# Substitutions in a minibinder against a bacterial HAD hydrolase family protein

Target, a bacterial HAD hydrolase family protein: MIRVLALDVDGVLTNGEVVLDEAGRESKALFFRDIDAIFAARRKGLDVVLVTGEETPIVDAIARKLEIEHVYAGHRDKAAAVHGVSTALDVPLAQICYVGDAARDAPALELVGLGLAPADAAEEAKAAADRVLERCGGRGCVEEALRIIFAGK

Starting binder: QSEEERKLEELEAALEGTDFAKFENPEELLAEFERILREFDIGIELDESDVARIAKAYDYAKEGRLGAMGTEDIVSAAMKIVRRKLRR

Backbone model:
Amino acid sequence: MIRVLALDVDGVLTNGEVVLDEAGRESKALFFRDIDAIFAARRKGLDVVLVTGEETPIVDAIARKLEIEHVYAGHRDKAAAVHGVSTALDVPLAQICYVGDAARDAPALELVGLGLAPADAAEEAKAAADRVLERCGGRGCVEEALRIIFAGK
Amino acid sequence: QSEEERKLEELEAALEGTDFAKFENPEELLAEFERILREFDIGIELDESDVARIAKAYDYAKEGRLGAMGTEDIVSAAMKIVRRKLRR
């Protein structure tokens, strides 16, 4: 039984794009169906955490928007990061679901109990995942992941 | 329930009953895993990436989690490999 959903930000919660203005300020788009699904899942007792190699104000803003307490920022070694989630929350890796889209996510996708890759993920992530999702990053892949988690129990 | 599903349930139960704390290194764990696969007539072969996955799960479990949680993680890693290989 999955007790924790660990999410990469870029290419999972977002479509992997960043919008830059003339001052170099960054914007990212979130998909409301994914947001709503996260809130619904937490009401059912699922812990949701963020795992990201980025340590920027936009990550903080996303965490605040989603009301996520546990953000594991600045981690490029994603396997070590999800192991850190397991240790910090006292939850076995076998009960963690990780959603990641990039080649560097492959070791984390292999390590957790349930590894999921969005439809538009890198080939390395798809190969490492237990399932490749039908939805793309920033376009419902998180809602789909949550449906799998709650249907597969 | 298919015969394959029943074999996998028996395999998982056997792995859950294994005392992983007795092993000194991932090579001993892998030898035992291969022995159990043969015992349950699971016709798969482990490649280098499979070995690396099990070794990593074992190393993390050994960092102080070789109790029930560590066992669960090793069993999970092993079963993911088996299911992936059987789908091919």
């Amino acid at each position: 039984m999955i007790r924790v959903l660990a999410l990469d930000v870029d290419g999972v919660l977002t479509n992997g794009e960043v919008v830059l203005d003339e001052a170099g300020r960054e914007s990212k788009a979130l998909f409301f169906r994914d947001i709503d699904a996260i809130f619904a899942a937490r009401r059912k007792g699922l812990d949701v955490v963020l795992v990201t190699g980025e340590e920027t104000p936009i990550v903080d803003a996303i965490a605040r928007k989603l009301e996520i307490e546990h953000v594991y920022a600045g981690h490029r070694d994603k396997a070590a990061a999800v192991h850190g989630v397991s240790t910090a929350l006292d939850v076995p890796l076998a009960q963690i679901c990780y959603v990641g889209d990039a080649a560097r996510d492959a070791p984390a996708l292999e390590l957790v109990g349930l590894g999921l890759a969005p439809a538009d993920a890198a080939e390395e992530a798809k190969a490492a995942a237990d399932r490749v999702l039908e939805r793309c990053g920033g376009r419902g892949c998180v809602e789909e992941a949550l449906r799998i988690i709650f249907a597969g129990k | 329930q298919s015969e394959e599903e029943r074999k996998l349930e028996e395999l998982e139960a056997a792995l859950e009953g294994t005392d992983f704390a007795k092993f000194e290194n991932p090579e001993e764990l892998l030898a035992e895993f291969e022995r159990i696969l043969r015992e349950f007539d699971i016709g798969i072969e482990l490649d280098e990436s499979d070995v690396a996955r099990i070794a990593k799960a074992y190393d993390y479990a050994k960092e102080g989690r070789l109790g029930a949680m560590g066992t669960e993680d090793i069993v999970s890693a092993a079963m993911k490999i088996v299911r992936r290989k059987l789908r091919r």

Every structure here, and every rise, fall or lack of change in binding, is a computational estimate rather than a measurement.

## Binder helix 3 and the neighbouring helix 4

Is there any predicted binding penalty from R53N+A77V?

Result: None; the model gives a large bonus, and this mutant becomes the baseline. On helix 3, N53 gives up arginine's salt bridge to target E110 but still packs against it. On helix 4, V77 reaches target L111, which alanine did not. Added hydrophobic contact may help, though neither substitution is tested alone.

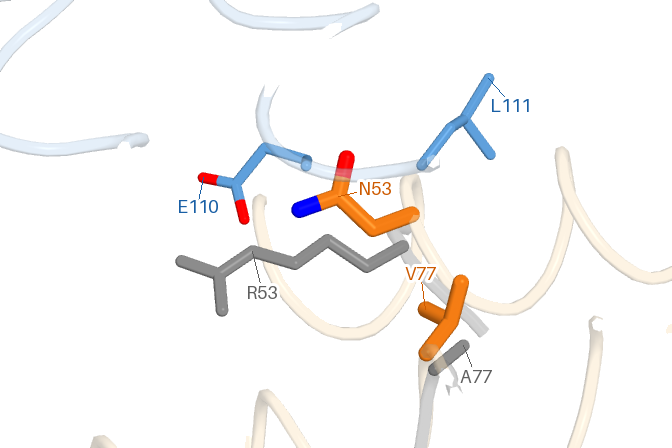
R53N+A77V beside target E110 and L111, with old side chains gray, new ones orange and target residues blue. The close-ups each come from a single predicted structure, whose polar contacts are dashed; the text follows the consensus of the predictions, so the two can differ.

Should I expect D50S+D73Q to boost binding?

Result: No, expect a steep decline, with no reliable placement of the binder. Binder D50 has no steady contact, whereas D73 hydrogen-bonds to the backbone of target L93 and A94. Losing a carboxylate suited to backbone NH groups is the likelier cause.

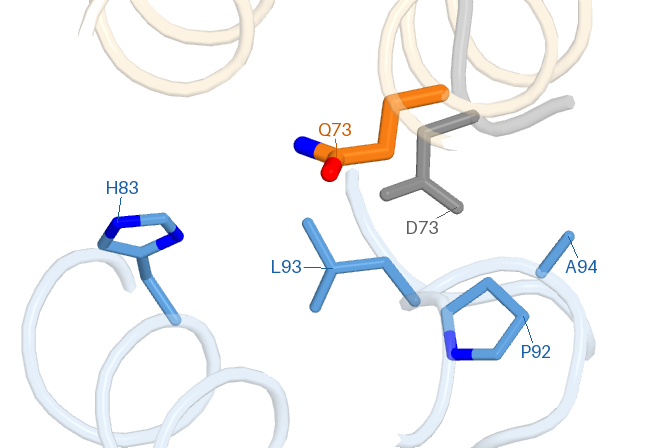
D73Q near target P92, L93 and A94.

Is modelled binding diminished in the S49M+S76H mutant?

Result: Yes, diminished. Binder M49 gains packing on target P107 and E110, and H76 reaches target L93 and the L111 backbone. Binder N53, K56 and Y60 trade or lose partners, but the contacts do not clearly explain the decline.

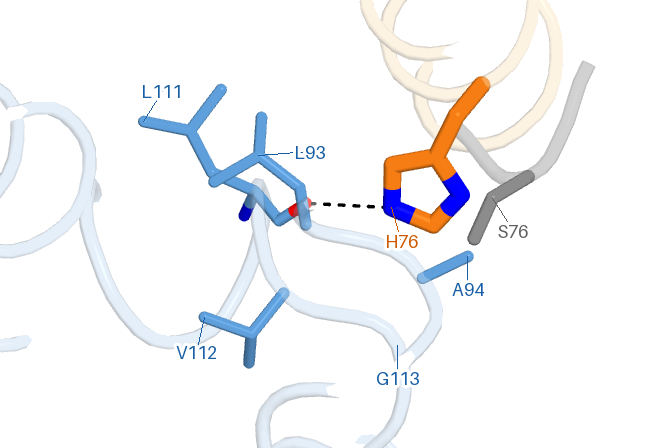
S76H near target L93, A94 and L111.

Could you tell me whether Y60K+D73M loses or gains predicted affinity relative to the baseline?

Result: It loses a great deal, and its pose is uncertain. The binder gives up both an aromatic ring lying against target A79, H83 and L111 and the aspartate that holds the L93 backbone. Either loss could be responsible.

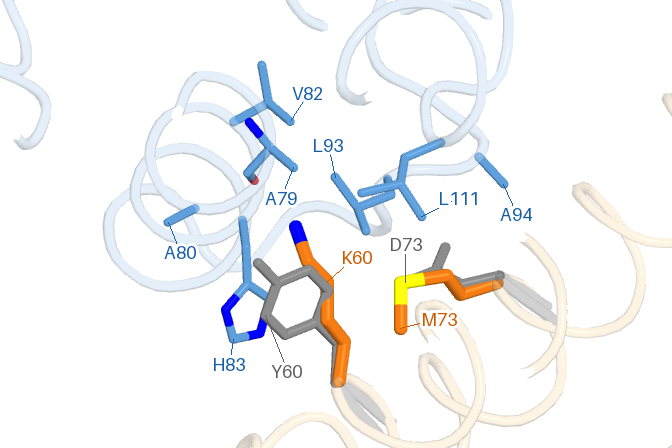
Y60K+D73M laid onto the earlier design's pose, near target A79, H83, L93 and L111.

Does S49M+A57T weaken the modelled interaction?

Result: No, it tightens, and both substitutions join the baseline. Where serine made no steady contact, binder M49 lies across target A106, P107 and E110. T57 packs against target H83, whereas alanine only grazed L111, and binder N53 gains a hydrogen bond to the P107 backbone. Since S49M also appeared in a weaker mutant, its company seems to matter.

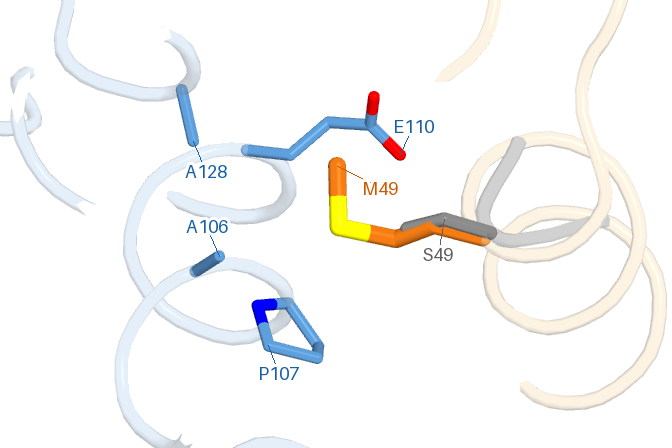
S49M near target A106, P107 and E110, with the old binder laid onto the new pose.

## Helix 4 and the target's backbone

Does N53I+K80H carry a predicted binding penalty?

Result: Yes, a heavy one, and no dependable pose emerges. Isoleucine cannot make binder N53's hydrogen bonds to target P107 and E110. Binder K80 bonds to the backbone of target L109, E110 and V112 and pairs with D130, a job for which histidine is probably too short and too weakly charged.

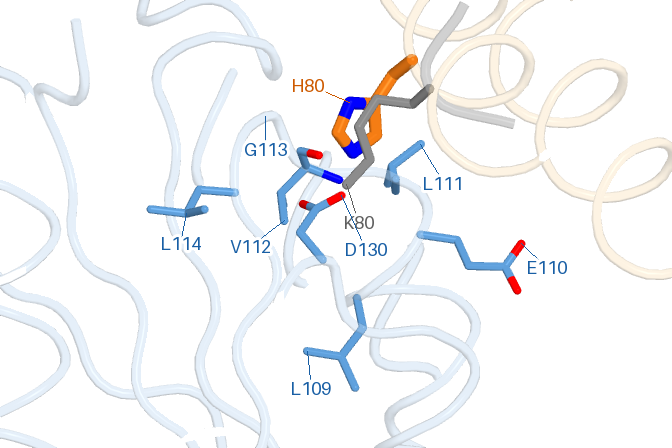
K80H near target L109, E110, V112 and D130.

Should I expect stronger binding from K80N+I81K?

Result: No, expect much weaker binding. Of lysine's backbone bonds, binder N80 keeps only that to target V112, and it loses the D130 salt bridge. Binder K81 pairs with target E110 while R84 switches from E110 to D130, apparently without making up the loss.

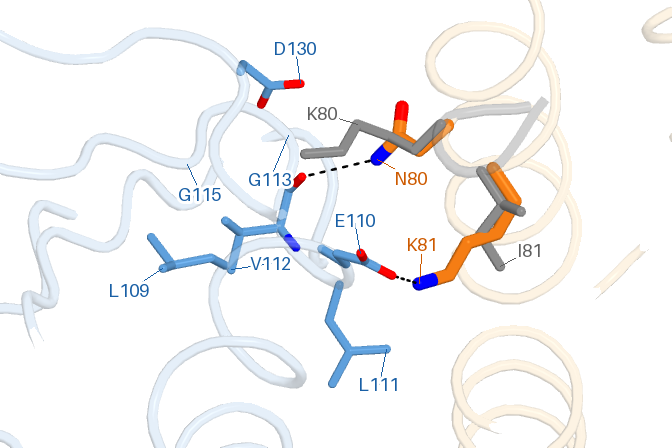
K80N+I81K near target E110, V112 and D130.

Is predicted binding diminished in the K80R+R84Y mutant?

Result: Yes, greatly, and the binder cannot be placed with confidence. Arginine keeps the charge at binder position 80, but its broad tip may not fit where lysine's does. Tyrosine also removes binder R84's salt bridge to target E110, so the blame cannot be assigned.

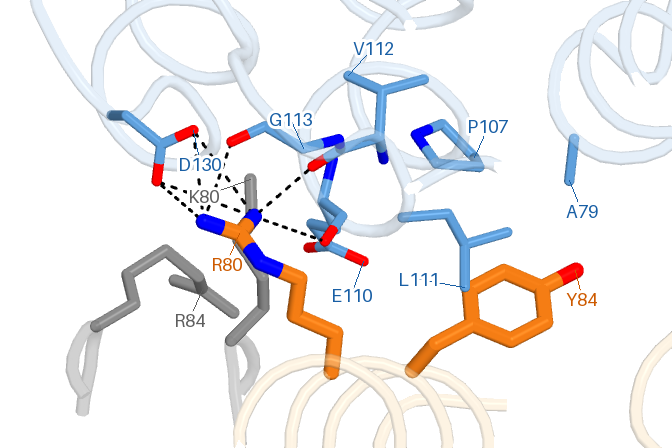
K80R+R84Y near target E110, V112 and D130.

Does D73E+S76T+R87A gain or lose computed affinity against the baseline?

Result: It loses heavily, with no trustworthy pose. Glutamate may overshoot the target L93 backbone that binder D73 holds. Threonine adds branching where binder S76 only brushes target A94, and alanine removes binder R87's salt bridge to target D130.

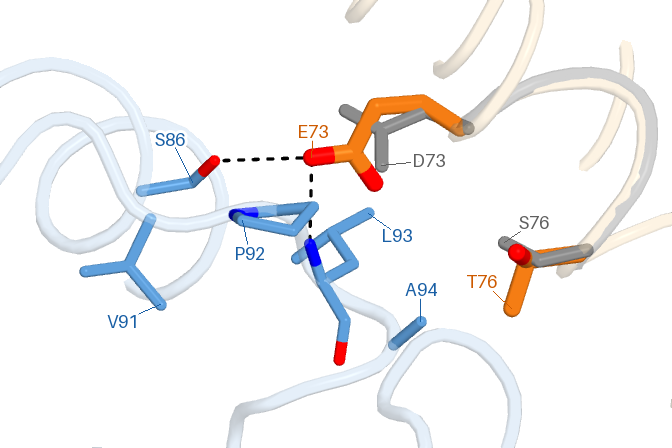
D73E+S76T near target P92, L93 and A94.

## Around target P107, E110 and P92

Does N53M+M69R weaken the predicted interaction?

Result: Yes, sharply. Binder M53 packs on target E110 and L111 but lacks asparagine's hydrogen bonds, and M49 loses its hold on target A106, P107 and E110. Binder R69 trades packing on target V91 for a salt bridge to D90, which seems poor compensation.

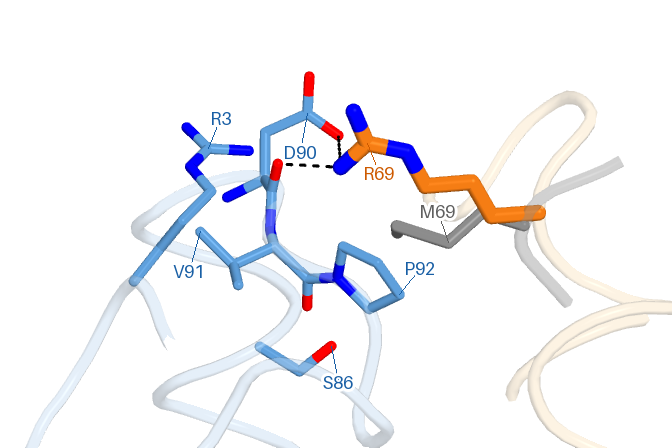
M69R near target D90, V91 and P92.

Any modelled binding penalty from M49R+V77L?

Result: Yes, a penalty. Binder R49 forms a salt bridge with target E110 but leaves A106 and P107, while L77 loses valine's contact with target L111. Nonpolar fit appears to be worth more here than an added charge pair.

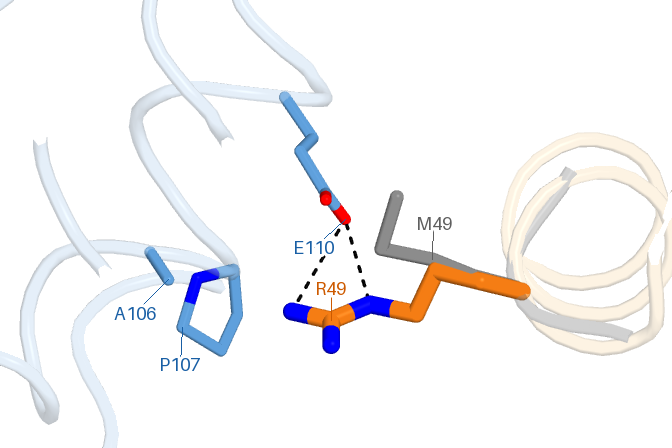
M49R near target A106, P107 and E110, with the old binder laid onto the new pose.

Is N53R+D73E+K80L expected to boost binding?

Result: No, expect a large decline and no reliable pose. Binder N53, D73 and K80 all hydrogen-bond to the target's backbone, and all change together. Leucine in particular offers nothing to the carbonyls or to target D130.

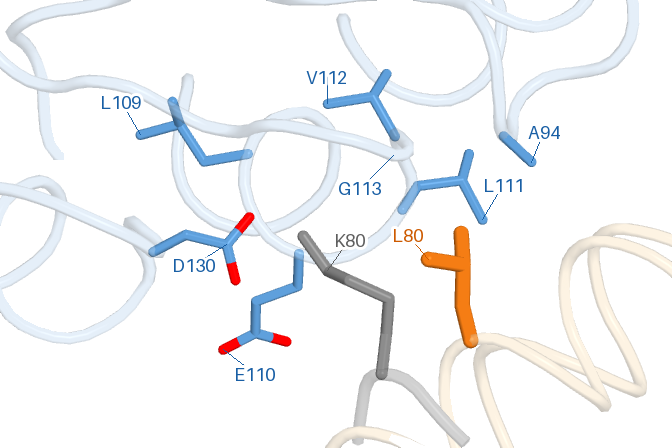
K80L near target L109, E110, V112 and D130.

Is computed binding diminished with M49I+R84Y?

Result: Yes, severely, and the model finds no convincing placement. Branched isoleucine may not follow binder M49 across target A106 and P107, and tyrosine cannot replace R84's charge pairing with target E110. Both mutants containing R84Y fare badly, though neither isolates it.

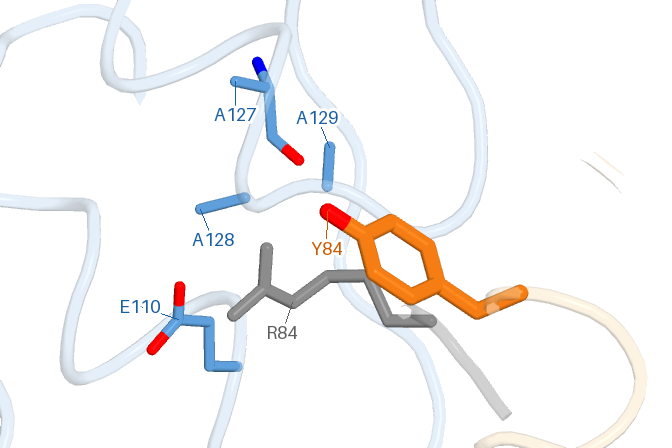
R84Y near target E110 and A128.

## From target H83 to the far end of helix 4

Could you say whether K22S+K56L+S76H loses or gains predicted affinity?

Result: It gains, and all these substitutions enter the baseline. Binder L56 exchanges a salt bridge with target D77 for packing on target A79 and H83. Binder H76 packs on target L93 and A94 and bonds to the L111 and V112 backbone, where serine made little contact. Binder loop position 22 has no steady contact before or after. S76H earlier appeared in a weaker mutant, so its own contribution is uncertain.

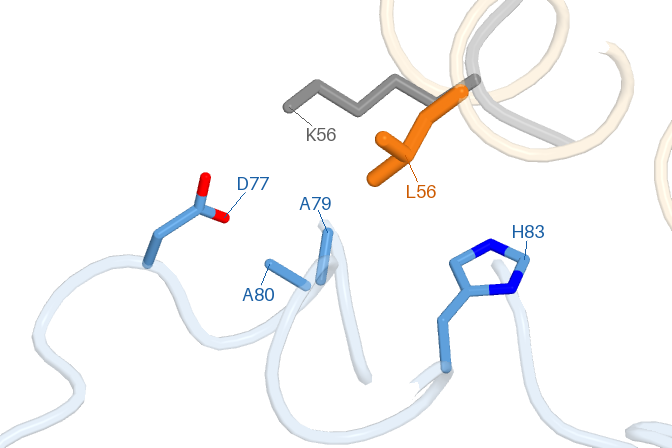
K56L near target D77, A79 and H83.

Does M49L+K80N weaken the modelled interaction?

Result: Yes, by a wide margin. Binder L49 no longer reaches target A106. Binder N80 bonds to the backbone of target E110 and V112 but loses L109 and the D130 salt bridge. As with the earlier K80N mutant, a short, neutral amide seems a poor stand-in for lysine.

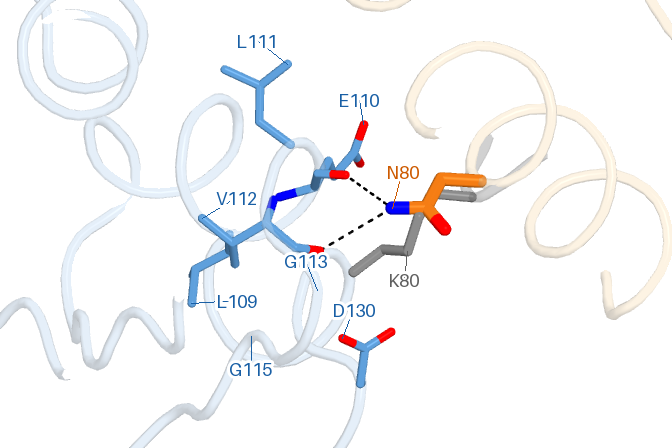
K80N near target L109, E110, V112 and D130.

Any predicted binding penalty from D50N+R84K?

Result: None, and no bonus either, so the baseline stays. Binder N50 replaces a like-charge approach to target E110 with a hydrogen bond, but N53 loses its own bond there. Binder K84 swaps the E110 salt bridge for bonds to the backbone of target A127, A128 and A129. These changes may cancel.

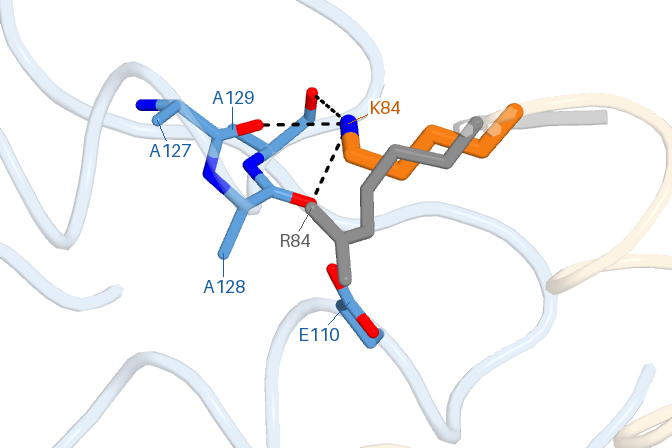
R84K near target E110, A127, A128 and A129.

Should I expect L56V+R84K to improve binding?

Result: No, expect a decline. The shorter binder V56 leaves target A79 and hardly meets H83, while K84 keeps the salt bridge to target E110. Because R84K was tolerated alongside D50N, lost leucine packing is the likelier cause.

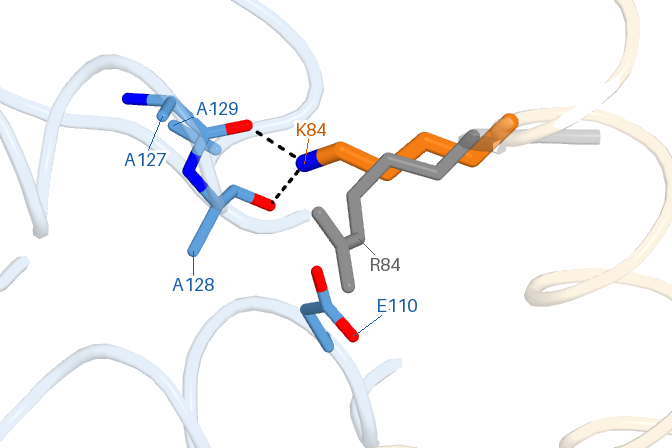
R84K near target E110, A127 and A128.

Is predicted binding diminished in the V77F+R87W mutant?

Result: Yes, greatly. Binder F77 touches target E110 and L111, but its bulk may displace neighbours, since binder H76 leaves target L93 and I81 leaves E110. Binder W87 makes no steady contact, whereas arginine bonded to the target A129 backbone.

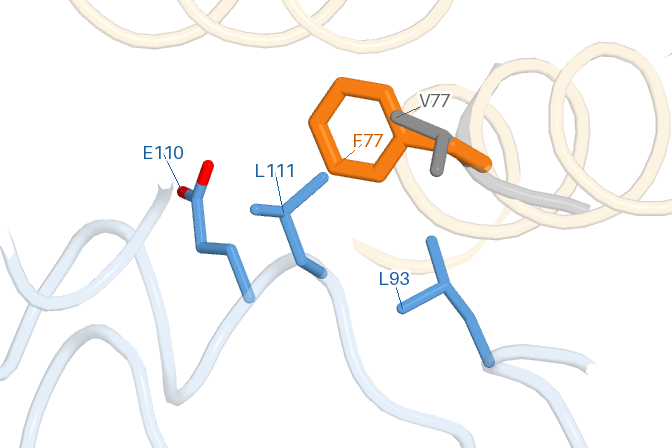
V77F near target L93, E110 and L111.

## What this target asks of a binder

The best design carries K22S+S49M+R53N+K56L+A57T+S76H+A77V. It has a confidently modelled interface and is predicted to bind far better than the start.

Final binder: QSEEERKLEELEAALEGTDFASFENPEELLAEFERILREFDIGIELDEMDVANIALTYDYAKEGRLGAMGTEDIVHVAMKIVRRKLRR

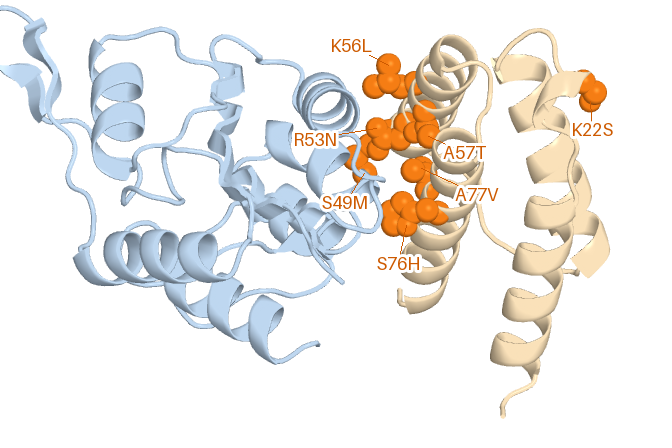
The whole final complex, with the target pale blue, the binder pale orange and side chains that differ from the start as orange spheres.

The predictions favor polar side chains that meet the target's backbone: binder N53 at P107, D73 at L93, H76 at L111 and V112, and K80 at L109 and V112, with its charge beside D130. Every mutant replacing D73 or K80 fares far worse, even with similar residues, although each also carries other substitutions.

They also favor well-sized packing: binder M49 on target A106 and P107, L56, T57 and Y60 around target H83, M69 on target V91 and P92, and V77 on target L111. Binder position 84 appears to suit arginine or lysine near target E110 and A128, and R87 reaches the target A129 backbone.

The models argue against trading that packing for salt bridges, shortening binder L56, enlarging V77, or putting aromatic rings at binder positions 84 and 87.